The antibody covered a mostly helical surface of Schizosaccharomyces pombe profilin, formed by the helices at the two ends of the protein. All structures and binding outcomes described here came from computational prediction, and none was measured in an experiment.

Target sequence: MSWQAYVDTSLLGTGKIDRAAIVSRAGDSVWAASAGFNLSPQEIQGLAAGFQDPPSMFGTGIILAGQKYITIRAEGRSIYGKLQKEGIICVATKLCILVSHYPETTLPGEAAKITEALADYLVGVGY

Starting antibody Fv: VH: EVQLVESGAEVKKPGSSVKVSCKASGYTFTNYGIHWVRQAPGQGLEWMGGIIPILLLRYYAQKFQGRVTITADESTSTAYMELSSLRSEDTAVYYCARADYRRGMAMDVWGQGTTVTVSS VL: QSALTQPASVSGSLGQSVTISCTGTSSDVGDLMHLSWYQQHPGKAPNLMIYETNRQSGVSNRFSGSKSGNTASLTISGLQAEDEADYYCSSLDPNLNTVFGGGTKLTVL

Residues were numbered sequentially along each chain, not by an antibody scheme. At the start, the heavy-chain CDR-H2 loop lay across both profilin helices. CDR-H3 met profilin between Ala117 and Gly124, with heavy-chain Arg102 forming a salt bridge to profilin Asp120, and the light chain rested against profilin Val125.

## Trial 1: light-chain Met33Arg

Light-chain Met33, in CDR-L1, only grazed profilin Val125. With arginine in its place, computed binding went up sharply, and the change was kept. The arginine also just brushed Val125, so the contacts did not explain the gain. A charged side chain may have suited this edge of the interface better than a hydrophobic one.

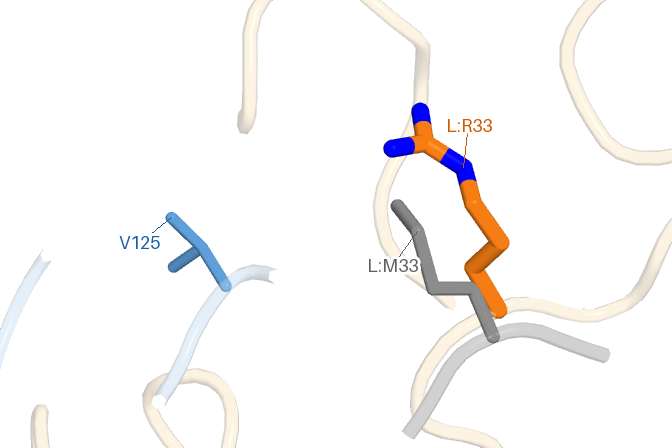
Light-chain Met33Arg beside profilin Val125, with the old side chain in gray, the new one in orange and the target in blue. Each close-up shows one of several predicted models, with close polar atoms joined by dashes; a bond that most other predictions lack is treated as absent in the text.

## Trial 2: heavy-chain Leu55Tyr

Heavy-chain Leu55, in CDR-H2, nestled among profilin Ser10, Ala117, Leu118 and Tyr121, and its backbone hydrogen-bonded to Ser10. Tyrosine was predicted to weaken binding greatly and was discarded. The antibody could no longer be placed reliably on the target. The aromatic ring was probably too large for the space leucine filled between the helices.

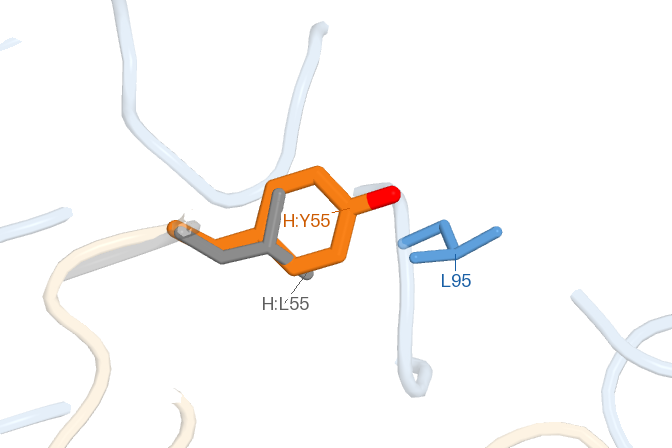
Heavy-chain Leu55Tyr with profilin Leu95, the old binder overlaid on the new pose.

## Trial 3: heavy-chain Leu56Gln

Next along CDR-H2, heavy-chain Leu56 lay against profilin Gly13 and Thr14. Glutamine left computed binding about level and was not adopted. It leaned on profilin Thr9 instead, while heavy-chain Leu57 lost contact with profilin Tyr6, and heavy-chain Met105 with profilin Tyr121. The position apparently did not require a hydrophobic side chain.

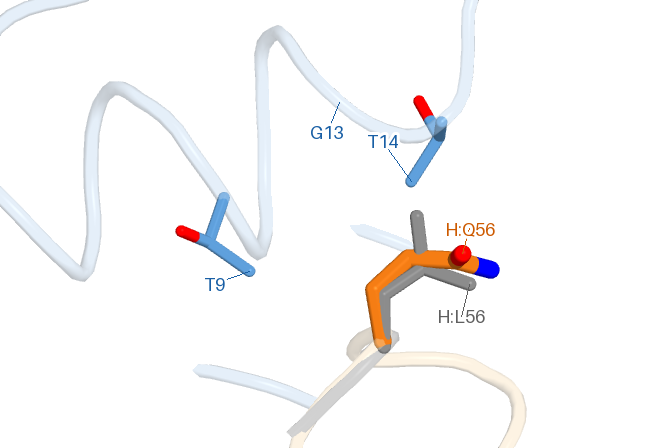
Heavy-chain Leu56Gln with profilin Thr9, Gly13 and Thr14.

## Trial 4: heavy-chain Leu56Asn

The same leucine over profilin Gly13 and Thr14 became asparagine, a shorter amide. The predicted effect was neutral, and leucine stayed. Asparagine likewise settled against profilin Thr9. Heavy-chain Thr30 lost its hydrogen bond to profilin Lys113, and heavy-chain Leu57 again left profilin Tyr6, suggesting that neither contact was essential.

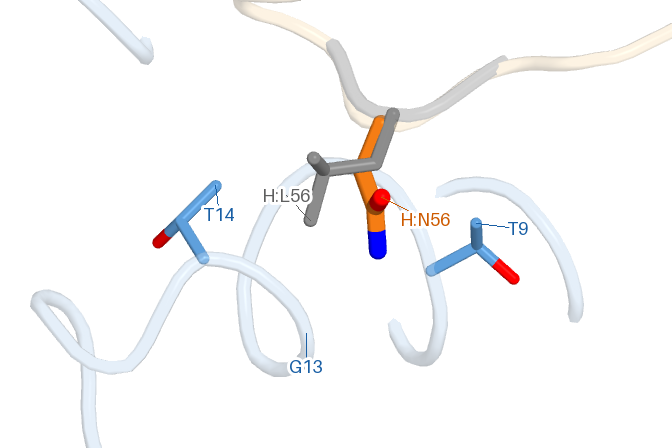
Heavy-chain Leu56Asn with profilin Thr9, Gly13 and Thr14.

## Trial 5: light-chain Asp31Arg

Light-chain Asp31, in CDR-L1, had no lasting contact with profilin. Reversing its charge was expected to help slightly, and this change joined light-chain Met33Arg in the best design so far. Arginine made no consistent contact either, and the hydrogen bond from heavy-chain Thr30 to profilin Lys113 was lost. A longer-range electrostatic effect was possible, but the contacts offered no explanation.

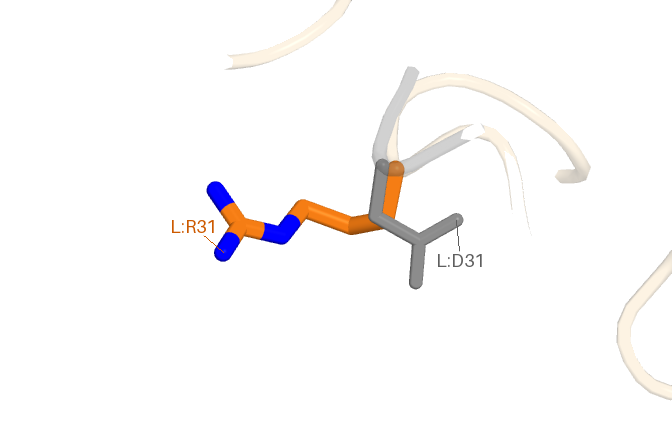
Light-chain Asp31Arg, with no profilin residue close enough to draw.

## Trial 6: heavy-chain Leu56Lys

This change put a positive charge where heavy-chain Leu56 met profilin Gly13 and Thr14. Computed binding hardly moved, so it was not kept. Lysine touched profilin Thr9 and Thr14, amid several shifts in contacts elsewhere. With leucine, two amides and lysine faring alike, the position seemed permissive, perhaps because it was partly exposed to solvent.

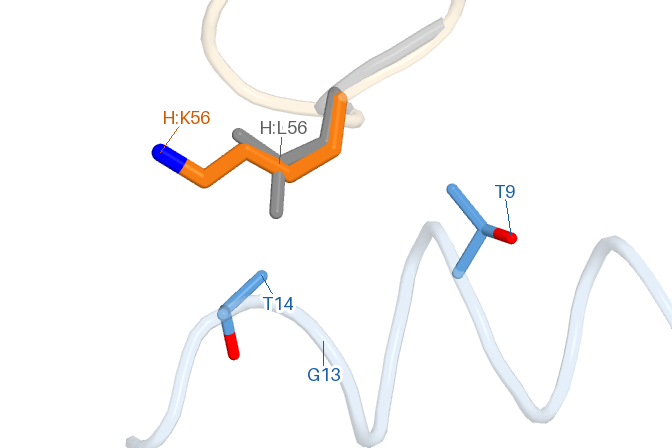
Heavy-chain Leu56Lys with profilin Thr9, Gly13 and Thr14.

## Trial 7: heavy-chain Met105Gly

Heavy-chain Met105, in CDR-H3, rested on profilin Tyr121. Without that side chain the antibody was about as likely to bind, by the model, and methionine was retained. Glycine made no stable contact, and the light chain lost some of its hold on profilin Val125. New contacts may have compensated, including heavy-chain Tyr59 against profilin Tyr121 and heavy-chain Ile54 against profilin Ile114.

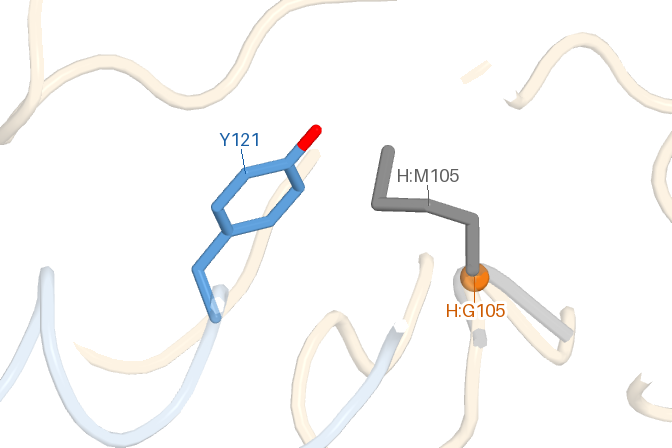
Heavy-chain Met105Gly beside profilin Tyr121.

## Trial 8: heavy-chain Ile54Asn

In CDR-H2, heavy-chain Ile54 sat against profilin Lys113 and Ala117. The predicted effect of asparagine was negative, and the change was dropped. Asparagine only skimmed Ala117. Heavy-chain Leu55 also lost its packing against profilin Ser10, and the salt bridge from heavy-chain Arg102 to profilin Asp120 broke. A small polar group was probably a poor match for the alanine methyl and the hydrocarbon stem of the lysine.

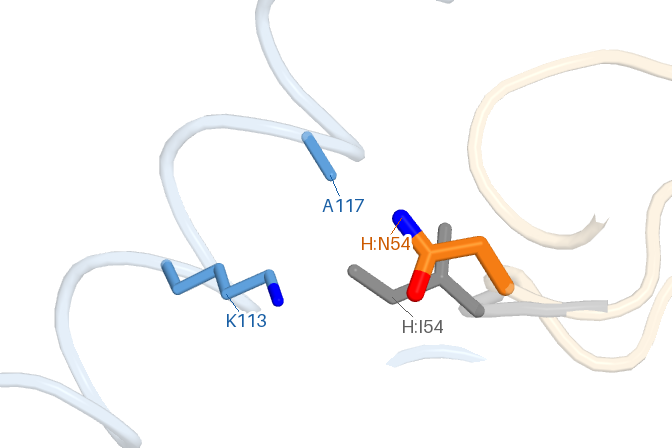
Heavy-chain Ile54Asn with profilin Lys113 and Ala117.

## Trial 9: heavy-chain Asn31Ser

Heavy-chain Asn31, in CDR-H1, made only glancing contact with profilin Lys113. Serine was expected neither to help nor to hurt, and was not carried forward. It had no persistent contact with the target, which suggested that the original touch had contributed little.

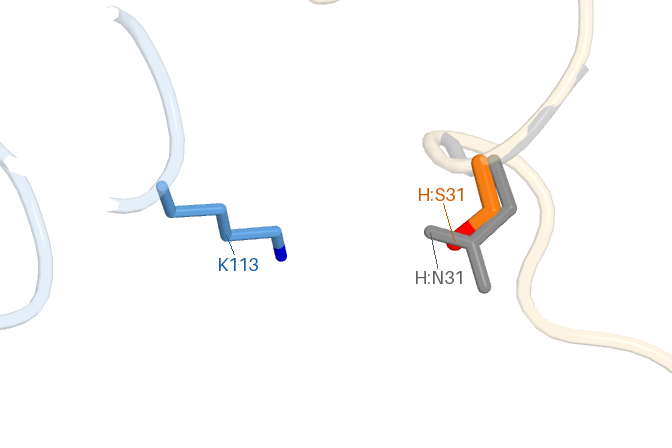
Heavy-chain Asn31Ser near profilin Lys113.

## Trial 10: heavy-chain Thr30Trp

In the best design so far, the neighboring heavy-chain Thr30 scarcely reached profilin Lys113. Computed binding went down with tryptophan, so threonine remained. The large ring found no steady partner on profilin, and other contacts were unchanged. Its bulk may have been awkward for CDR-H1, though the contacts showed no clear cause.

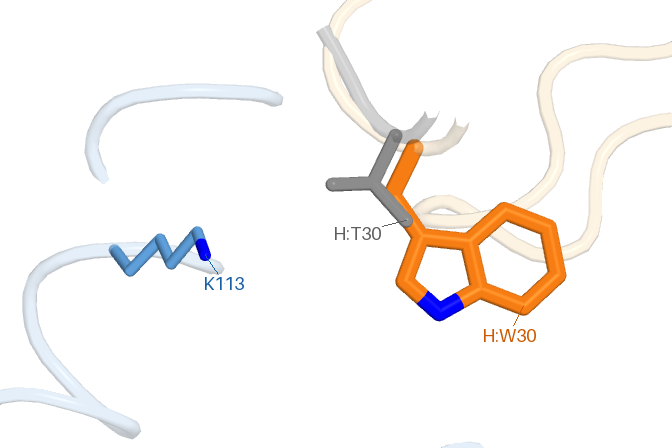
Heavy-chain Thr30Trp near profilin Lys113.

## Trial 11: heavy-chain Ala106Ile

Heavy-chain Ala106, in CDR-H3, made no sustained contact with the target. Isoleucine was predicted to strengthen binding and was kept alongside the two light-chain arginines. It did not engage profilin either, although heavy-chain Thr30 regained its hydrogen bond to profilin Lys113. That bond had also returned in neutral trials, so it was unlikely to be the whole reason. The larger side chain may have braced CDR-H3 within the antibody.

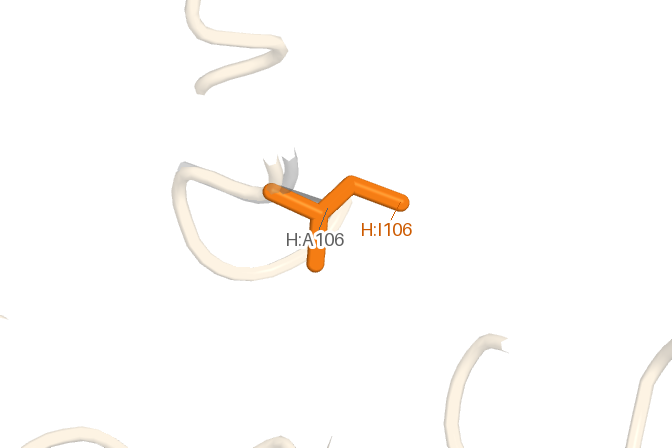
Heavy-chain Ala106Ile, with no profilin residue near enough to show.

## Trial 12: heavy-chain Ile54Tyr

An aromatic ring replaced heavy-chain Ile54 over profilin Lys113 and Ala117. Predicted binding was essentially unchanged, and isoleucine stayed. Tyrosine preserved both contacts and also reached profilin Ile114, while other contacts were traded around the interface. Set beside the asparagine result, this suggested that ample nonpolar surface mattered more here than exact shape.

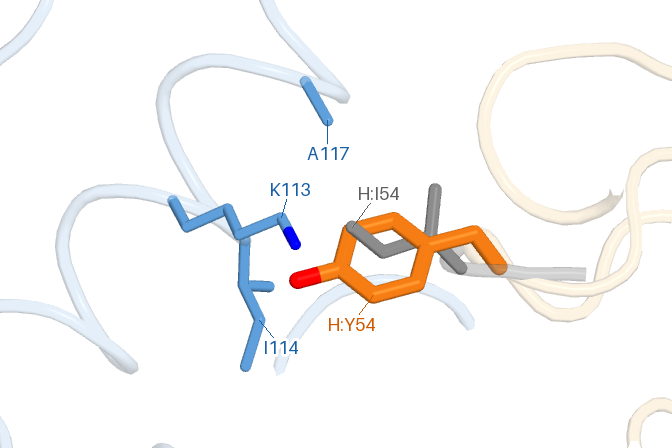
Heavy-chain Ile54Tyr with profilin Lys113, Ile114 and Ala117.

## Trial 13: heavy-chain Tyr101Asn

Heavy-chain Tyr101, in CDR-H3, lay across profilin Asp120 and Tyr121. With asparagine there, the antibody was far less likely to bind, by the model, and the change was rejected. Asparagine touched only Tyr121, and heavy-chain Arg102 lost its salt bridge. A new hydrogen bond from heavy-chain Asn31 to profilin Asp120 did not make up the difference. The ring probably both covered the helix and helped position the adjacent arginine.

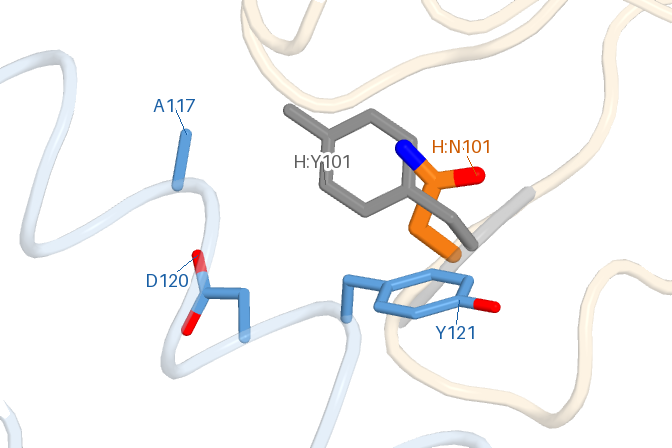
Heavy-chain Tyr101Asn with profilin Ala117, Asp120 and Tyr121.

## Trial 14: heavy-chain Arg103Lys

Heavy-chain Arg103, also in CDR-H3, lightly brushed profilin Gly124. Lysine preserved the charge but was expected to hurt badly, so arginine was retained. Lysine held no regular contact, heavy-chain Leu57 came away from profilin Met1 and Tyr6, and heavy-chain Tyr59 lost a hydrogen bond to profilin Tyr121. Arginine's own faint contact could not explain so large an effect, and its guanidinium group may instead have supported the loop's shape.

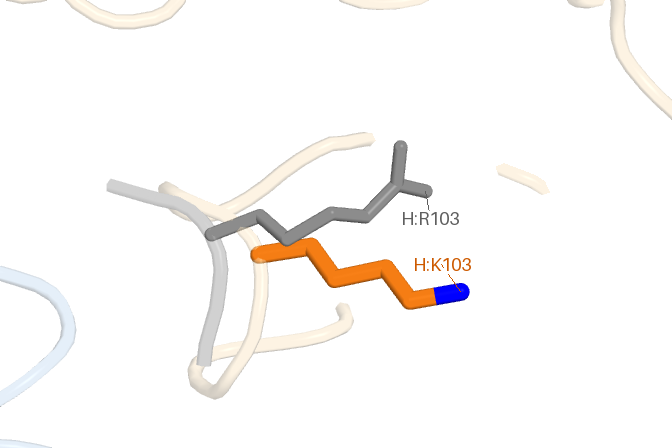
Heavy-chain Arg103Lys, with no profilin residue close enough to draw.

## Trial 15: heavy-chain Gly104Gln

Heavy-chain Gly104 joined CDR-H3 to profilin Gly124 through a hydrogen bond between their backbones. Glutamine sent computed binding steeply down and was discarded. The bond gave way to a marginal touch, and heavy-chain Tyr59 and Met105 lost their contacts with profilin Tyr121. The close approach of the backbones probably depended on glycine's small size or conformational freedom.

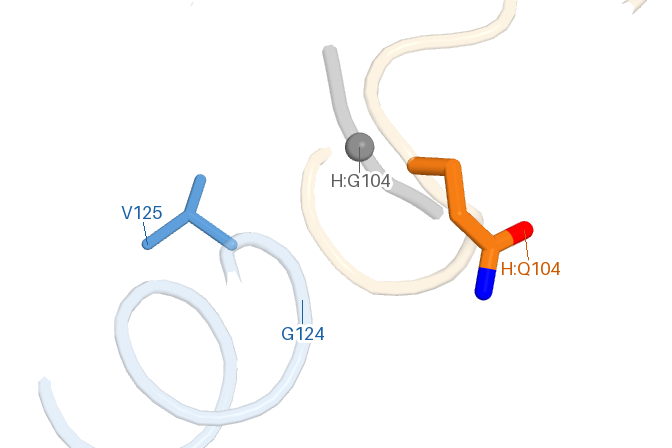
Heavy-chain Gly104Gln with profilin Gly124 and Val125.

## The final design

The best design overall combined light-chain Asp31Arg + Met33Arg with heavy-chain Ala106Ile, and it was predicted to bind far better than the starting antibody.

Final sequence: VH: EVQLVESGAEVKKPGSSVKVSCKASGYTFTNYGIHWVRQAPGQGLEWMGGIIPILLLRYYAQKFQGRVTITADESTSTAYMELSSLRSEDTAVYYCARADYRRGMIMDVWGQGTTVTVSS VL: QSALTQPASVSGSLGQSVTISCTGTSSDVGRLRHLSWYQQHPGKAPNLMIYETNRQSGVSNRFSGSKSGNTASLTISGLQAEDEADYYCSSLDPNLNTVFGGGTKLTVL

In its confidently modelled interface, light-chain Arg33 hydrogen-bonded to the backbone of profilin Val125, a contact not seen when that arginine was introduced. The other two changed residues had no steady contact with profilin.

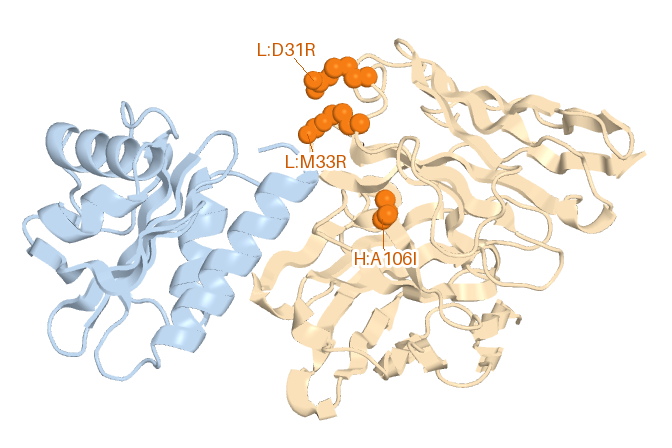
The whole final complex, with profilin in pale blue, the antibody in pale orange and the side chains that differ from the start as orange spheres.

## What the predictions favored

Across the two profilin helices, the predictions favored hydrophobic side chains of suitable size. These were leucine at heavy-chain position 55 and a substantial residue such as isoleucine or tyrosine at heavy-chain position 54. In CDR-H3, they favored heavy-chain Tyr101 over profilin Asp120 and Tyr121, arginine at heavy-chain position 103, and heavy-chain Gly104 against the backbone of profilin Gly124. Heavy-chain Arg102 was never changed, but both trials that broke its salt bridge lowered computed binding.

The predicted gains lay around this core: arginine at light-chain position 33 near profilin Val125, isoleucine at heavy-chain position 106 and, more modestly, arginine at light-chain position 31. Heavy-chain positions 31, 56 and 105 tolerated the replacements tried without benefit. By the model, the heavy-chain changes to avoid were bulky rings at positions 30 and 55, a small polar residue at 54 or 101, lysine at 103, and a long side chain in place of the glycine at 104.